# Designing an antibody Fv against a bacterial ribosomal subunit interface protein

This site on the bacterial ribosomal subunit interface protein mixes acidic loops with lysines, histidines and nonpolar side chains from neighbouring helices and strands. A binder has to cover the nonpolar surface while making up for the water it strips from charges of both signs.

Target sequence: MIIQVNTDSSIENDDSLTAHVESVVEKALGRFSEKITRVEVHLHDENAHKPGDHDKRCVLEVRLAGLQPQAVTEHADTAHKSIAGACDKMKSLLDSLLGRLNKH

Starting Fv: VH: QVQLVQSGAEVKKPGSSVKVSCKASGGSFSKHYIHWVRQAPGQGLEWIGRIAIRRDRTNYNQKFKGRATITADKSTSTAYMELSSLRSEDTAVYYCARDYNSFGDDIEYWGQGTLVTVSS VL: QIQLTQSPSSLSASVGDRVTITCSASSSEDLIYWYQQKPGKAPKAWIYYTSHLASGVPSRFSGSGSGTDYTLTISSLQPEDFATYYCQQFDNNVLTFGGGTKVEIK

Computed backbone of the complex, before any changes:
Amino acid sequence: MIIQVNTDSSIENDDSLTAHVESVVEKALGRFSEKITRVEVHLHDENAHKPGDHDKRCVLEVRLAGLQPQAVTEHADTAHKSIAGACDKMKSLLDSLLGRLNKH
Amino acid sequence: QVQLVQSGAEVKKPGSSVKVSCKASGGSFSKHYIHWVRQAPGQGLEWIGRIAIRRDRTNYNQKFKGRATITADKSTSTAYMELSSLRSEDTAVYYCARDYNSFGDDIEYWGQGTLVTVSS
Amino acid sequence: QIQLTQSPSSLSASVGDRVTITCSASSSEDLIYWYQQKPGKAPKAWIYYTSHLASGVPSRFSGSGSGTDYTLTISSLQPEDFATYYCQQFDNNVLTFGGGTKVEIK
Repeated sequence: MIIQVNTDSSIENDDSLTAHVESVVEKALGRFSEKITRVEVHLHDENAHKPGDHDKRCVLEVRLAGLQPQAVTEHADTAHKSIAGACDKMKSLLDSLLGRLNKH
Repeated sequence: QVQLVQSGAEVKKPGSSVKVSCKASGGSFSKHYIHWVRQAPGQGLEWIGRIAIRRDRTNYNQKFKGRATITADKSTSTAYMELSSLRSEDTAVYYCARDYNSFGDDIEYWGQGTLVTVSS
Repeated sequence: QIQLTQSPSSLSASVGDRVTITCSASSSEDLIYWYQQKPGKAPKAWIYYTSHLASGVPSRFSGSGSGTDYTLTISSLQPEDFATYYCQQFDNNVLTFGGGTKVEIK
């Protein structure tokens, strides 16, 4: 599966961040790799704050072969926590979606 | 290449204030966080706080609540840390430091340090 | 607020020895950072994201761990590795350092 890491124009990407994000995504979603054609990771540092100062946001979009794309959003106090939380949400979503398809 | 150049050493009396400057070059100043970290002689590293330059938003170690003020001037690419009501235990080397990936949870580049001595 | 406990606080070892430094967190998500500091110098970034070596760090260094327990390991200690090593974590908008581990070469 292809993993693309995107940041908004106010954020610098680097090789170590990209490598870390790719590792986290592969660990969480790698068992779905036969169905996933592309994973897009969108990282943001927001101006508006949620309660508790969770100003980092990850939008994780997964493109599936022959199915509608799936997307989840997670907020956290660090980019890395937002990525991990988004991956957990997507894993649960894909377990449910693909598990139901396999039963039928 | 990113460089952080700090103002020179200072000697202060108890009860006074100090303001240390940190001028950044060689990078995208406004996209980053600047941290302030101090180290008392023979001691470990102690985080004072940080500023998100783009948003002018600060977070502080609770230990320094009410005494530390971190600011930045985008036009000069300079961050400042002011510590008030100085005591002898505030004698330390004060570092400014910049994150790498613009998320403010790590540190990559450190200034040379500014020795602040508080003595009567 | 997270507390980071490093151990040992200091150690002495011979060139070629395997050295392990530990960092225990009171709470964590899967990341820790390590810094090296030599006397009279500013710290340097050493390990990011628990296990990723910073640019220019020799491959004899490694980092591992998860949850609350993390390690920095030097597989074969060299004279230039004399330094103090700090772990660091970030949580709830607070950056926390460990107390440091001083490595001395005999």

The structures and binding effects described here are all model predictions, and experiments might show something different. Binder residues are marked HC (heavy chain) or LC (light chain), and unmarked residues belong to the target. Numbering runs sequentially along each chain and follows no antibody scheme. Each mutation is made on the working design, the best one so far.

## Design 1: HC R55S

HC R55, in CDR-H2, forms salt bridges with target D45 and D55, hydrogen bonds to the E46 backbone and rests against N47, close to the like charge of K56. With serine here, predicted affinity is about the same, and the starting Fv remains the working design.

Serine keeps only the N47 contact. Arginine's salt bridges apparently bring little net gain, perhaps because desolvating its bulky charged group near K56 offsets them.

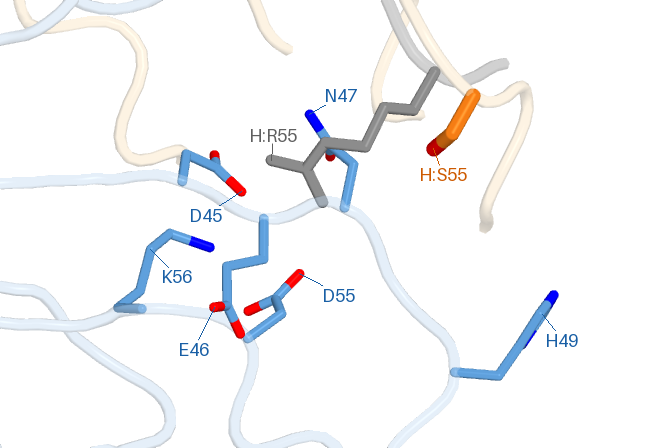
HC R55S beside target D45, E46, N47, D55 and K56, with the old side chain in gray, the new one in orange and target residues in blue. Throughout, dashed lines are the polar contacts of just the one model drawn; a bond that most other predictions lack is treated as absent in the text.

## Design 2: HC I107L

HC I107 lies in CDR-H3 and makes no consistent contact with the target. The leucine variant is predicted to bind more weakly and is dropped.

Its placement on the target is uncertain, so contacts cannot explain the loss. One possibility is that the β-branched isoleucine helps support the loop's shape.

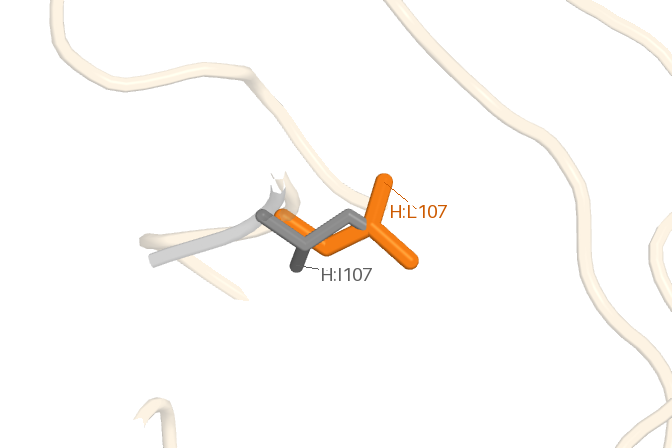
HC I107L, with no target residue near enough to be drawn.

## Design 3: HC N101E

HC N101, also in CDR-H3, only grazes target I11, E12, D14 and L17. Glutamate is expected to reduce affinity sharply, so asparagine stays.

No reliable bound structure emerges for this design. A plausible cause is repulsion between the added carboxylate and the acidic E12 and D14.

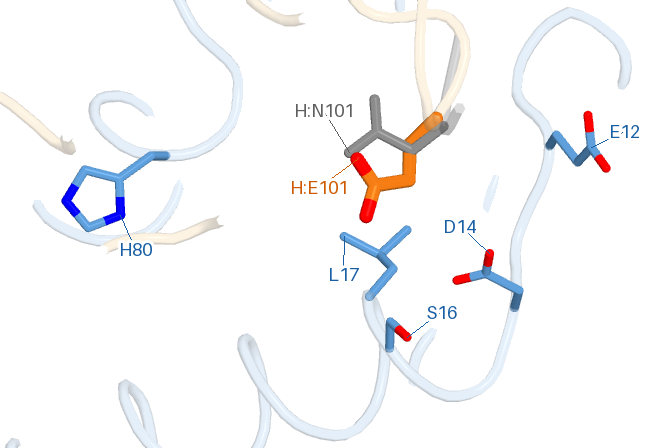
HC N101E with target E12, D14, S16, L17 and H80.

## Design 4: LC E29D

LC E29, in CDR-L1, lies against target K81. Shortening it to aspartate leaves predicted affinity essentially unchanged, and the mutation is not kept.

Aspartate scarcely reaches K81, while the backbone of LC N93 gains a hydrogen bond to D77. Either these changes cancel or the original contact is worth little.

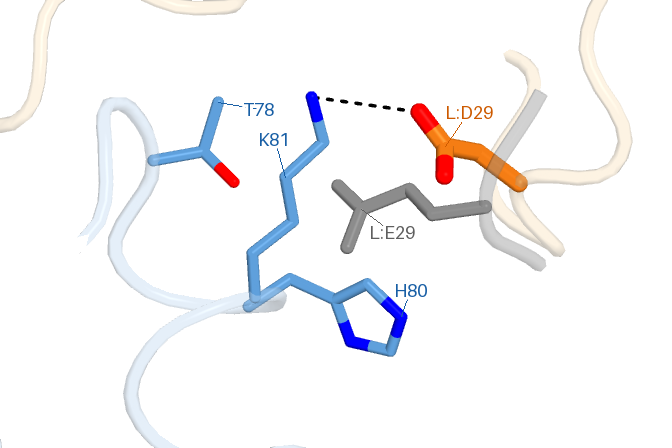
LC E29D near target T78, H80 and K81.

## Design 5: HC R55K

Lysine replaces the CDR-H2 arginine that pairs with target D45 and D55 and contacts N47 and the E46 backbone. This design is predicted to bind more tightly and becomes the working design.

Lysine preserves those interactions, and neighbouring HC R54 gains a salt bridge with D45. The smaller ammonium group may fit this acidic patch more easily than a guanidinium, leaving room for the neighbour to engage.

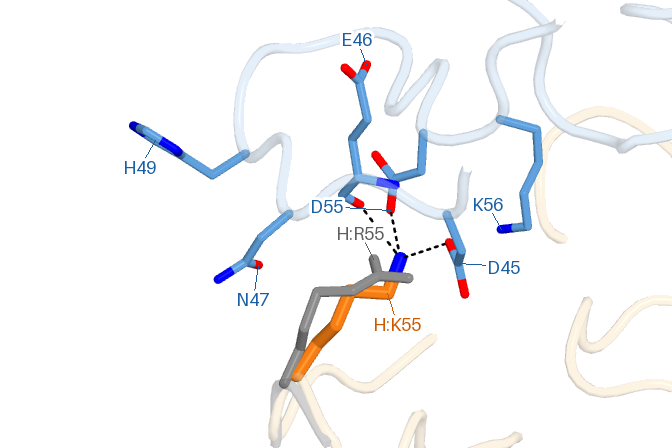
HC R55K among target D45, E46, N47, D55 and K56.

## Design 6: LC L31V

LC L31, in CDR-L1, touches the helical target residues H20 and H80. Predicted affinity is higher with valine, which is carried forward alongside HC K55.

Valine keeps H80 and gives up H20, while HC F103 gains contact with D45. A shorter side chain may let the Fv settle more comfortably against the target, repaying the local loss elsewhere.

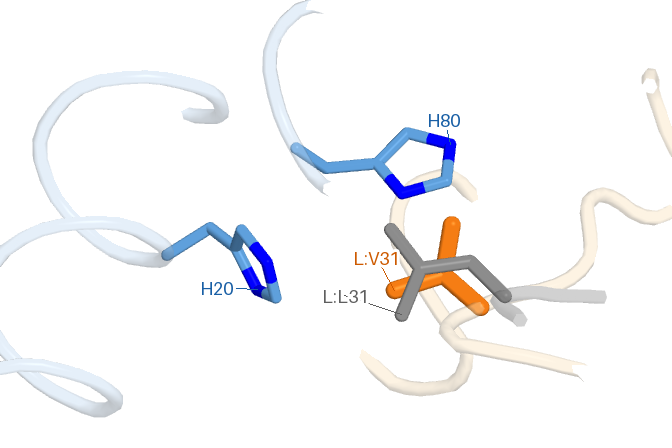
LC L31V with target H20 and H80.

## Design 7: LC F90L

LC F90, in CDR-L3, sits against target T78 and hydrogen bonds through its backbone to K81. The change to leucine is expected to enhance affinity, and it joins the working design.

Leucine makes the same contacts, and the differences appear in the heavy chain. HC N101 now hydrogen bonds to D14 and HC F103 reaches T7, while hydrogen bonds from HC H32 and HC S102 to E12, and from HC D105 to H80, disappear. Removing the ring may let CDR-H3 shift, though this mixed exchange does not clearly explain the gain.

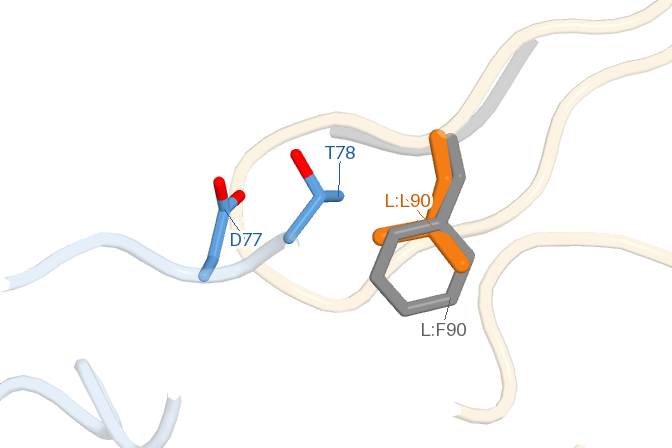
LC F90L beside target D77 and T78.

## Design 8: LC E29D

In the current working design, LC E29 only brushes target K81. Aspartate again makes no appreciable difference to predicted affinity, and glutamate is retained.

The new residue hydrogen bonds to H80, but HC K31 loses its bond to the S9 backbone, and HC S102 and HC F103 lose contact with I11. The position seems to accept either length of acidic side chain.

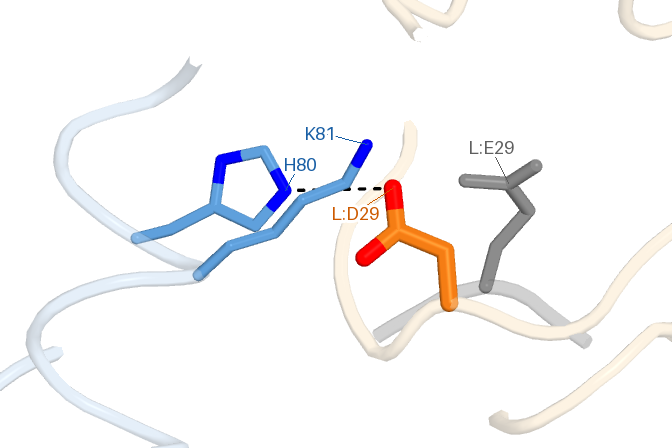
LC E29D with target H80 and K81.

## Design 9: LC D30N

LC D30, in CDR-L1, hydrogen bonds to target H80 and nestles against H80 and K81. With the neutral amide in its place, the Fv is predicted to bind more weakly, so aspartate stays.

Asparagine makes only glancing contact with H80, K81 and A84, and several heavy-chain contacts rearrange. Since the side chains are nearly the same size, the loss probably reflects the carboxylate, a strong hydrogen bond acceptor whose charge suits the nearby K81.

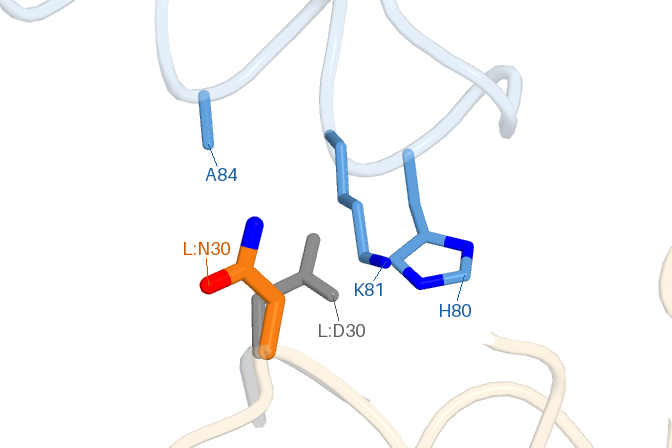
LC D30N near target H80, K81 and A84.

## Design 10: HC K55R

HC K55 pairs with target D45 and D55, bonds to the E46 backbone and touches N47. Restoring arginine, now with LC V31 and LC L90 present, is expected to reduce affinity. The working design keeps lysine.

Arginine makes the same salt bridges and adds packing against E46 and D55, while HC K31 loses contact with S10. Its extra bulk may disturb the fit nearby, so more local contact need not mean a better interface.

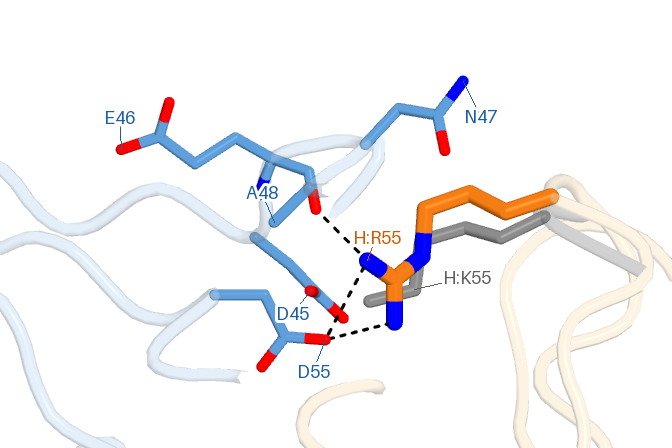
HC K55R with target D45, E46, N47, A48 and D55.

## Design 11: HC K31L

HC K31, in CDR-H1, hydrogen bonds to the backbone of target S9, lies along S10 and forms a salt bridge with E12. Predicted affinity is lower with leucine, and the mutation is discarded.

Only the S10 contact survives, and LC L90 loses its backbone bond to K81. The likely problem is that a hydrocarbon side chain cannot replace lysine's interactions with this polar loop.

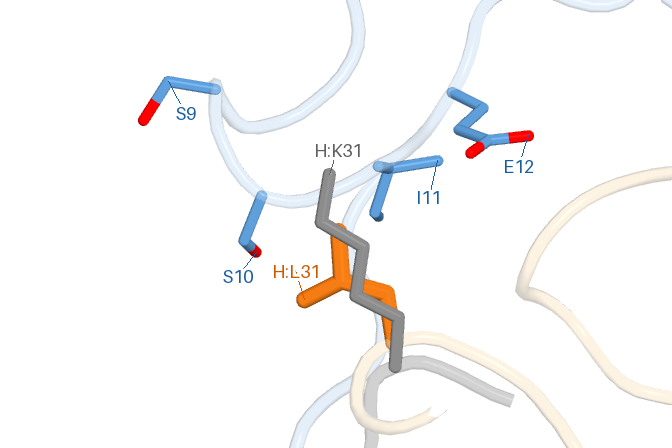
HC K31L beside target S9, S10, I11 and E12.

## Design 12: HC K31Y

Tyrosine takes the place of the same lysine, whose partners are target S9, S10 and E12. The resulting design is predicted to bind more weakly, leaving HC K31 in place.

The ring lies against I11, as does HC S28, while HC S102 and HC F103 lose their hold on that residue. HC F103 also loses its backbone bond to K56. As with leucine, giving up lysine's polar contacts probably costs more than the new packing returns.

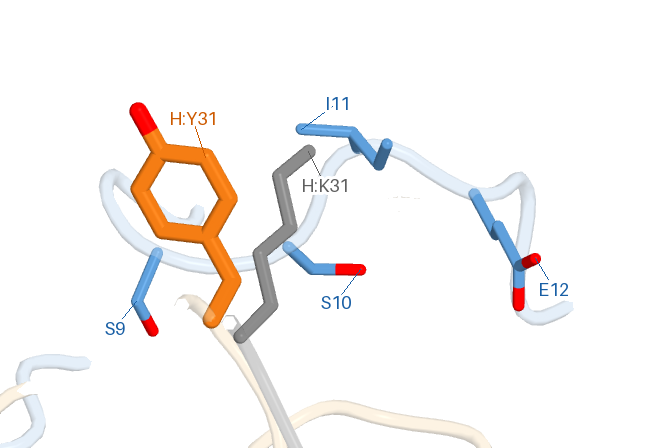
HC K31Y with the target loop from S9 to E12.

## Design 13: HC K55G

This mutation removes the side chain that engages target D45, D55, N47 and the E46 backbone. Predicted affinity is far lower, and the working design is unchanged.

Glycine forms no salt bridges and hardly meets N47 and A48. New hydrogen bonds from HC R54, HC R57 and HC S102 evidently do not compensate. Besides leaving a gap, glycine may make CDR-H2 more flexible and costlier to order on binding.

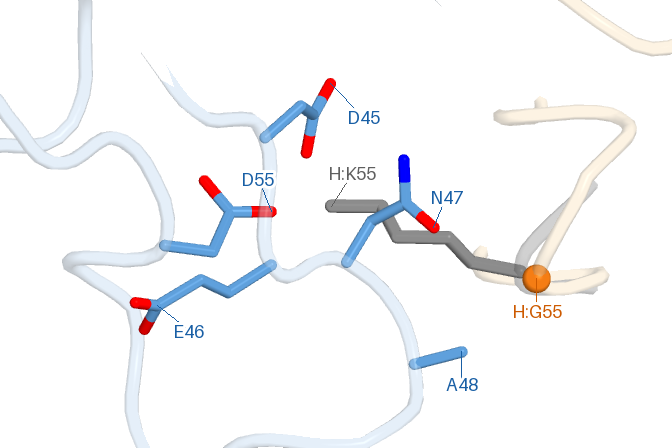
HC K55G near target D45, E46, N47, A48 and D55.

## Design 14: HC Y100L

HC Y100, in CDR-H3, leans on target D14. Leucine here is expected to enhance affinity and is adopted into the working design.

It still touches D14, while HC N101 moves its hydrogen bond from the D14 side chain to the backbone. HC H32 regains its bond to E12 and HC K55 closes against D45, although HC S102 leaves I11. The aromatic ring seems unnecessary, and a smaller residue may let the surrounding loops seat better.

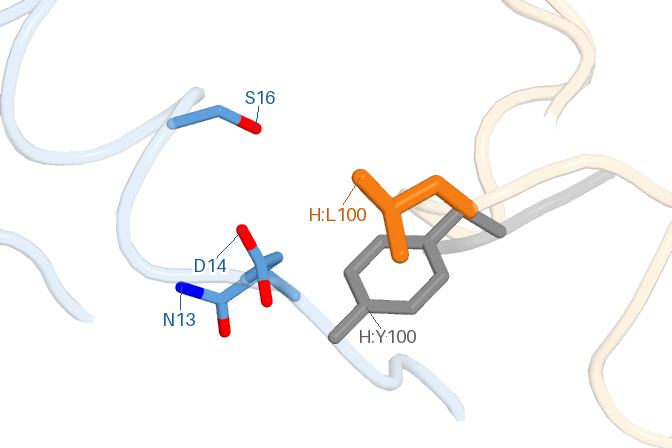
HC Y100L with target N13, D14 and S16.

## Design 15: HC K55S

HC K55 now presses against target D45 as well as N47, with its salt bridges and its bond to the E46 backbone intact. The serine variant is predicted to bind more weakly and is set aside.

Serine touches and hydrogen bonds to N47 but cannot pair with D45 or D55. Given that it matches arginine in design 1, the advantage here seems to need lysine's slim shape together with its charge. Serine may fare better than glycine because it restrains the backbone more and keeps hold of N47.

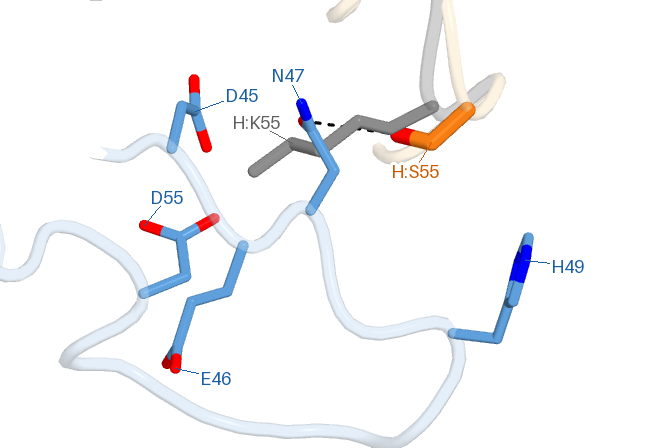
HC K55S among target D45, E46, N47, H49 and D55.

## Design 16: HC H32N

HC H32, in CDR-H1, rests against target E12 and hydrogen bonds to it. With asparagine, predicted affinity is much lower, so histidine is retained.

Asparagine bonds to S10 instead. Contacts from HC K31 to S9, HC R54 to S10 and HC L100 to D14 are lost, despite gains at D14, S16 and H20 by other residues. The imidazole ring may help align the heavy chain along this whole target loop.

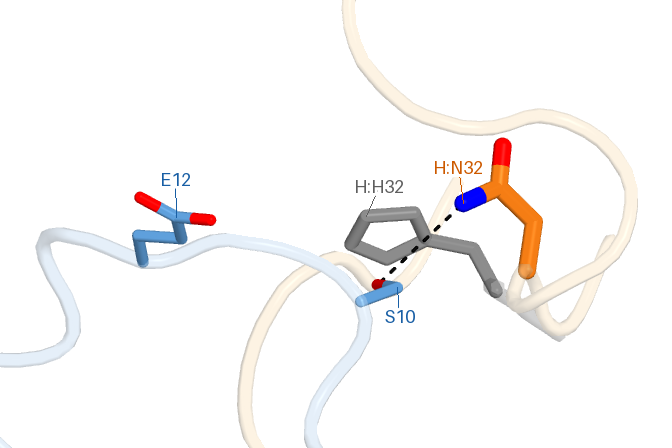
HC H32N beside target S10 and E12.

## Design 17: HC F103K

HC F103, in CDR-H3, is surrounded by target I11, L17, L43, D45, K56 and A79, and its backbone hydrogen bonds to K56. Lysine is expected to reduce affinity greatly and is not carried forward.

It touches only I11, and HC K31 and HC H32 also lose contacts with S9, S10 and E12. A flexible cation probably cannot fill this largely nonpolar pocket, where it would have to shed water next to the like charge of K56.

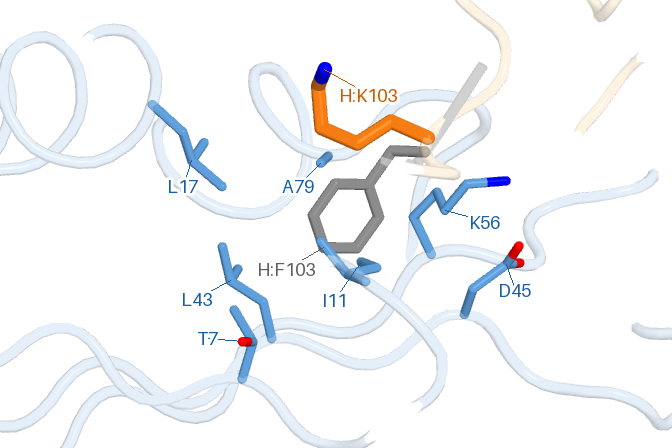
HC F103K with target I11, L17, L43, D45, K56 and A79.

## The final design

Design 14 is the best overall, combining HC R55K, HC Y100L, LC L31V and LC F90L. It is predicted to bind far more tightly than the starting Fv, and its interface is modelled with confidence.

Final Fv: VH: QVQLVQSGAEVKKPGSSVKVSCKASGGSFSKHYIHWVRQAPGQGLEWIGRIAIRKDRTNYNQKFKGRATITADKSTSTAYMELSSLRSEDTAVYYCARDLNSFGDDIEYWGQGTLVTVSS VL: QIQLTQSPSSLSASVGDRVTITCSASSSEDVIYWYQQKPGKAPKAWIYYTSHLASGVPSRFSGSGSGTDYTLTISSLQPEDFATYYCQQLDNNVLTFGGGTKVEIK

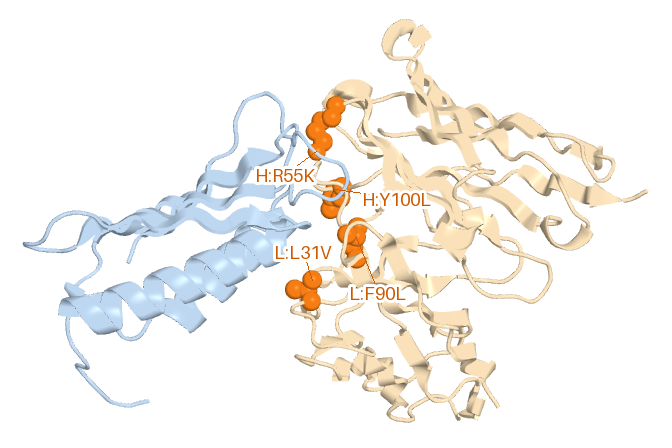
The whole final complex, with the target in pale blue, the binder in pale orange and the side chains that differ from the start as orange spheres.

## What this target wants from a binder

The predictions favor a hydrophobic anchor surrounded by well-matched polar groups. HC F103 fills the pocket lined by target I11, L17, L43 and A79. Lysine at HC 55 meets D45 and D55 and outperforms arginine, serine and glycine. HC K31 and HC H32 hold the loop from S9 to E12, while LC D30 supplies a carboxylate beside H80 and K81.

Around these residues, the predictions prefer modest aliphatic side chains to the larger originals: leucine at HC 100 and LC 90, and valine at LC 31. Either acid serves at LC 29, and isoleucine is preferred to leucine at HC 107 despite making no steady target contact.

The changes to avoid most, judging by predicted affinity, are a positive charge in place of the HC 103 ring, an acid at HC 101 near target E12 and D14, glycine at HC 55 and asparagine at HC 32.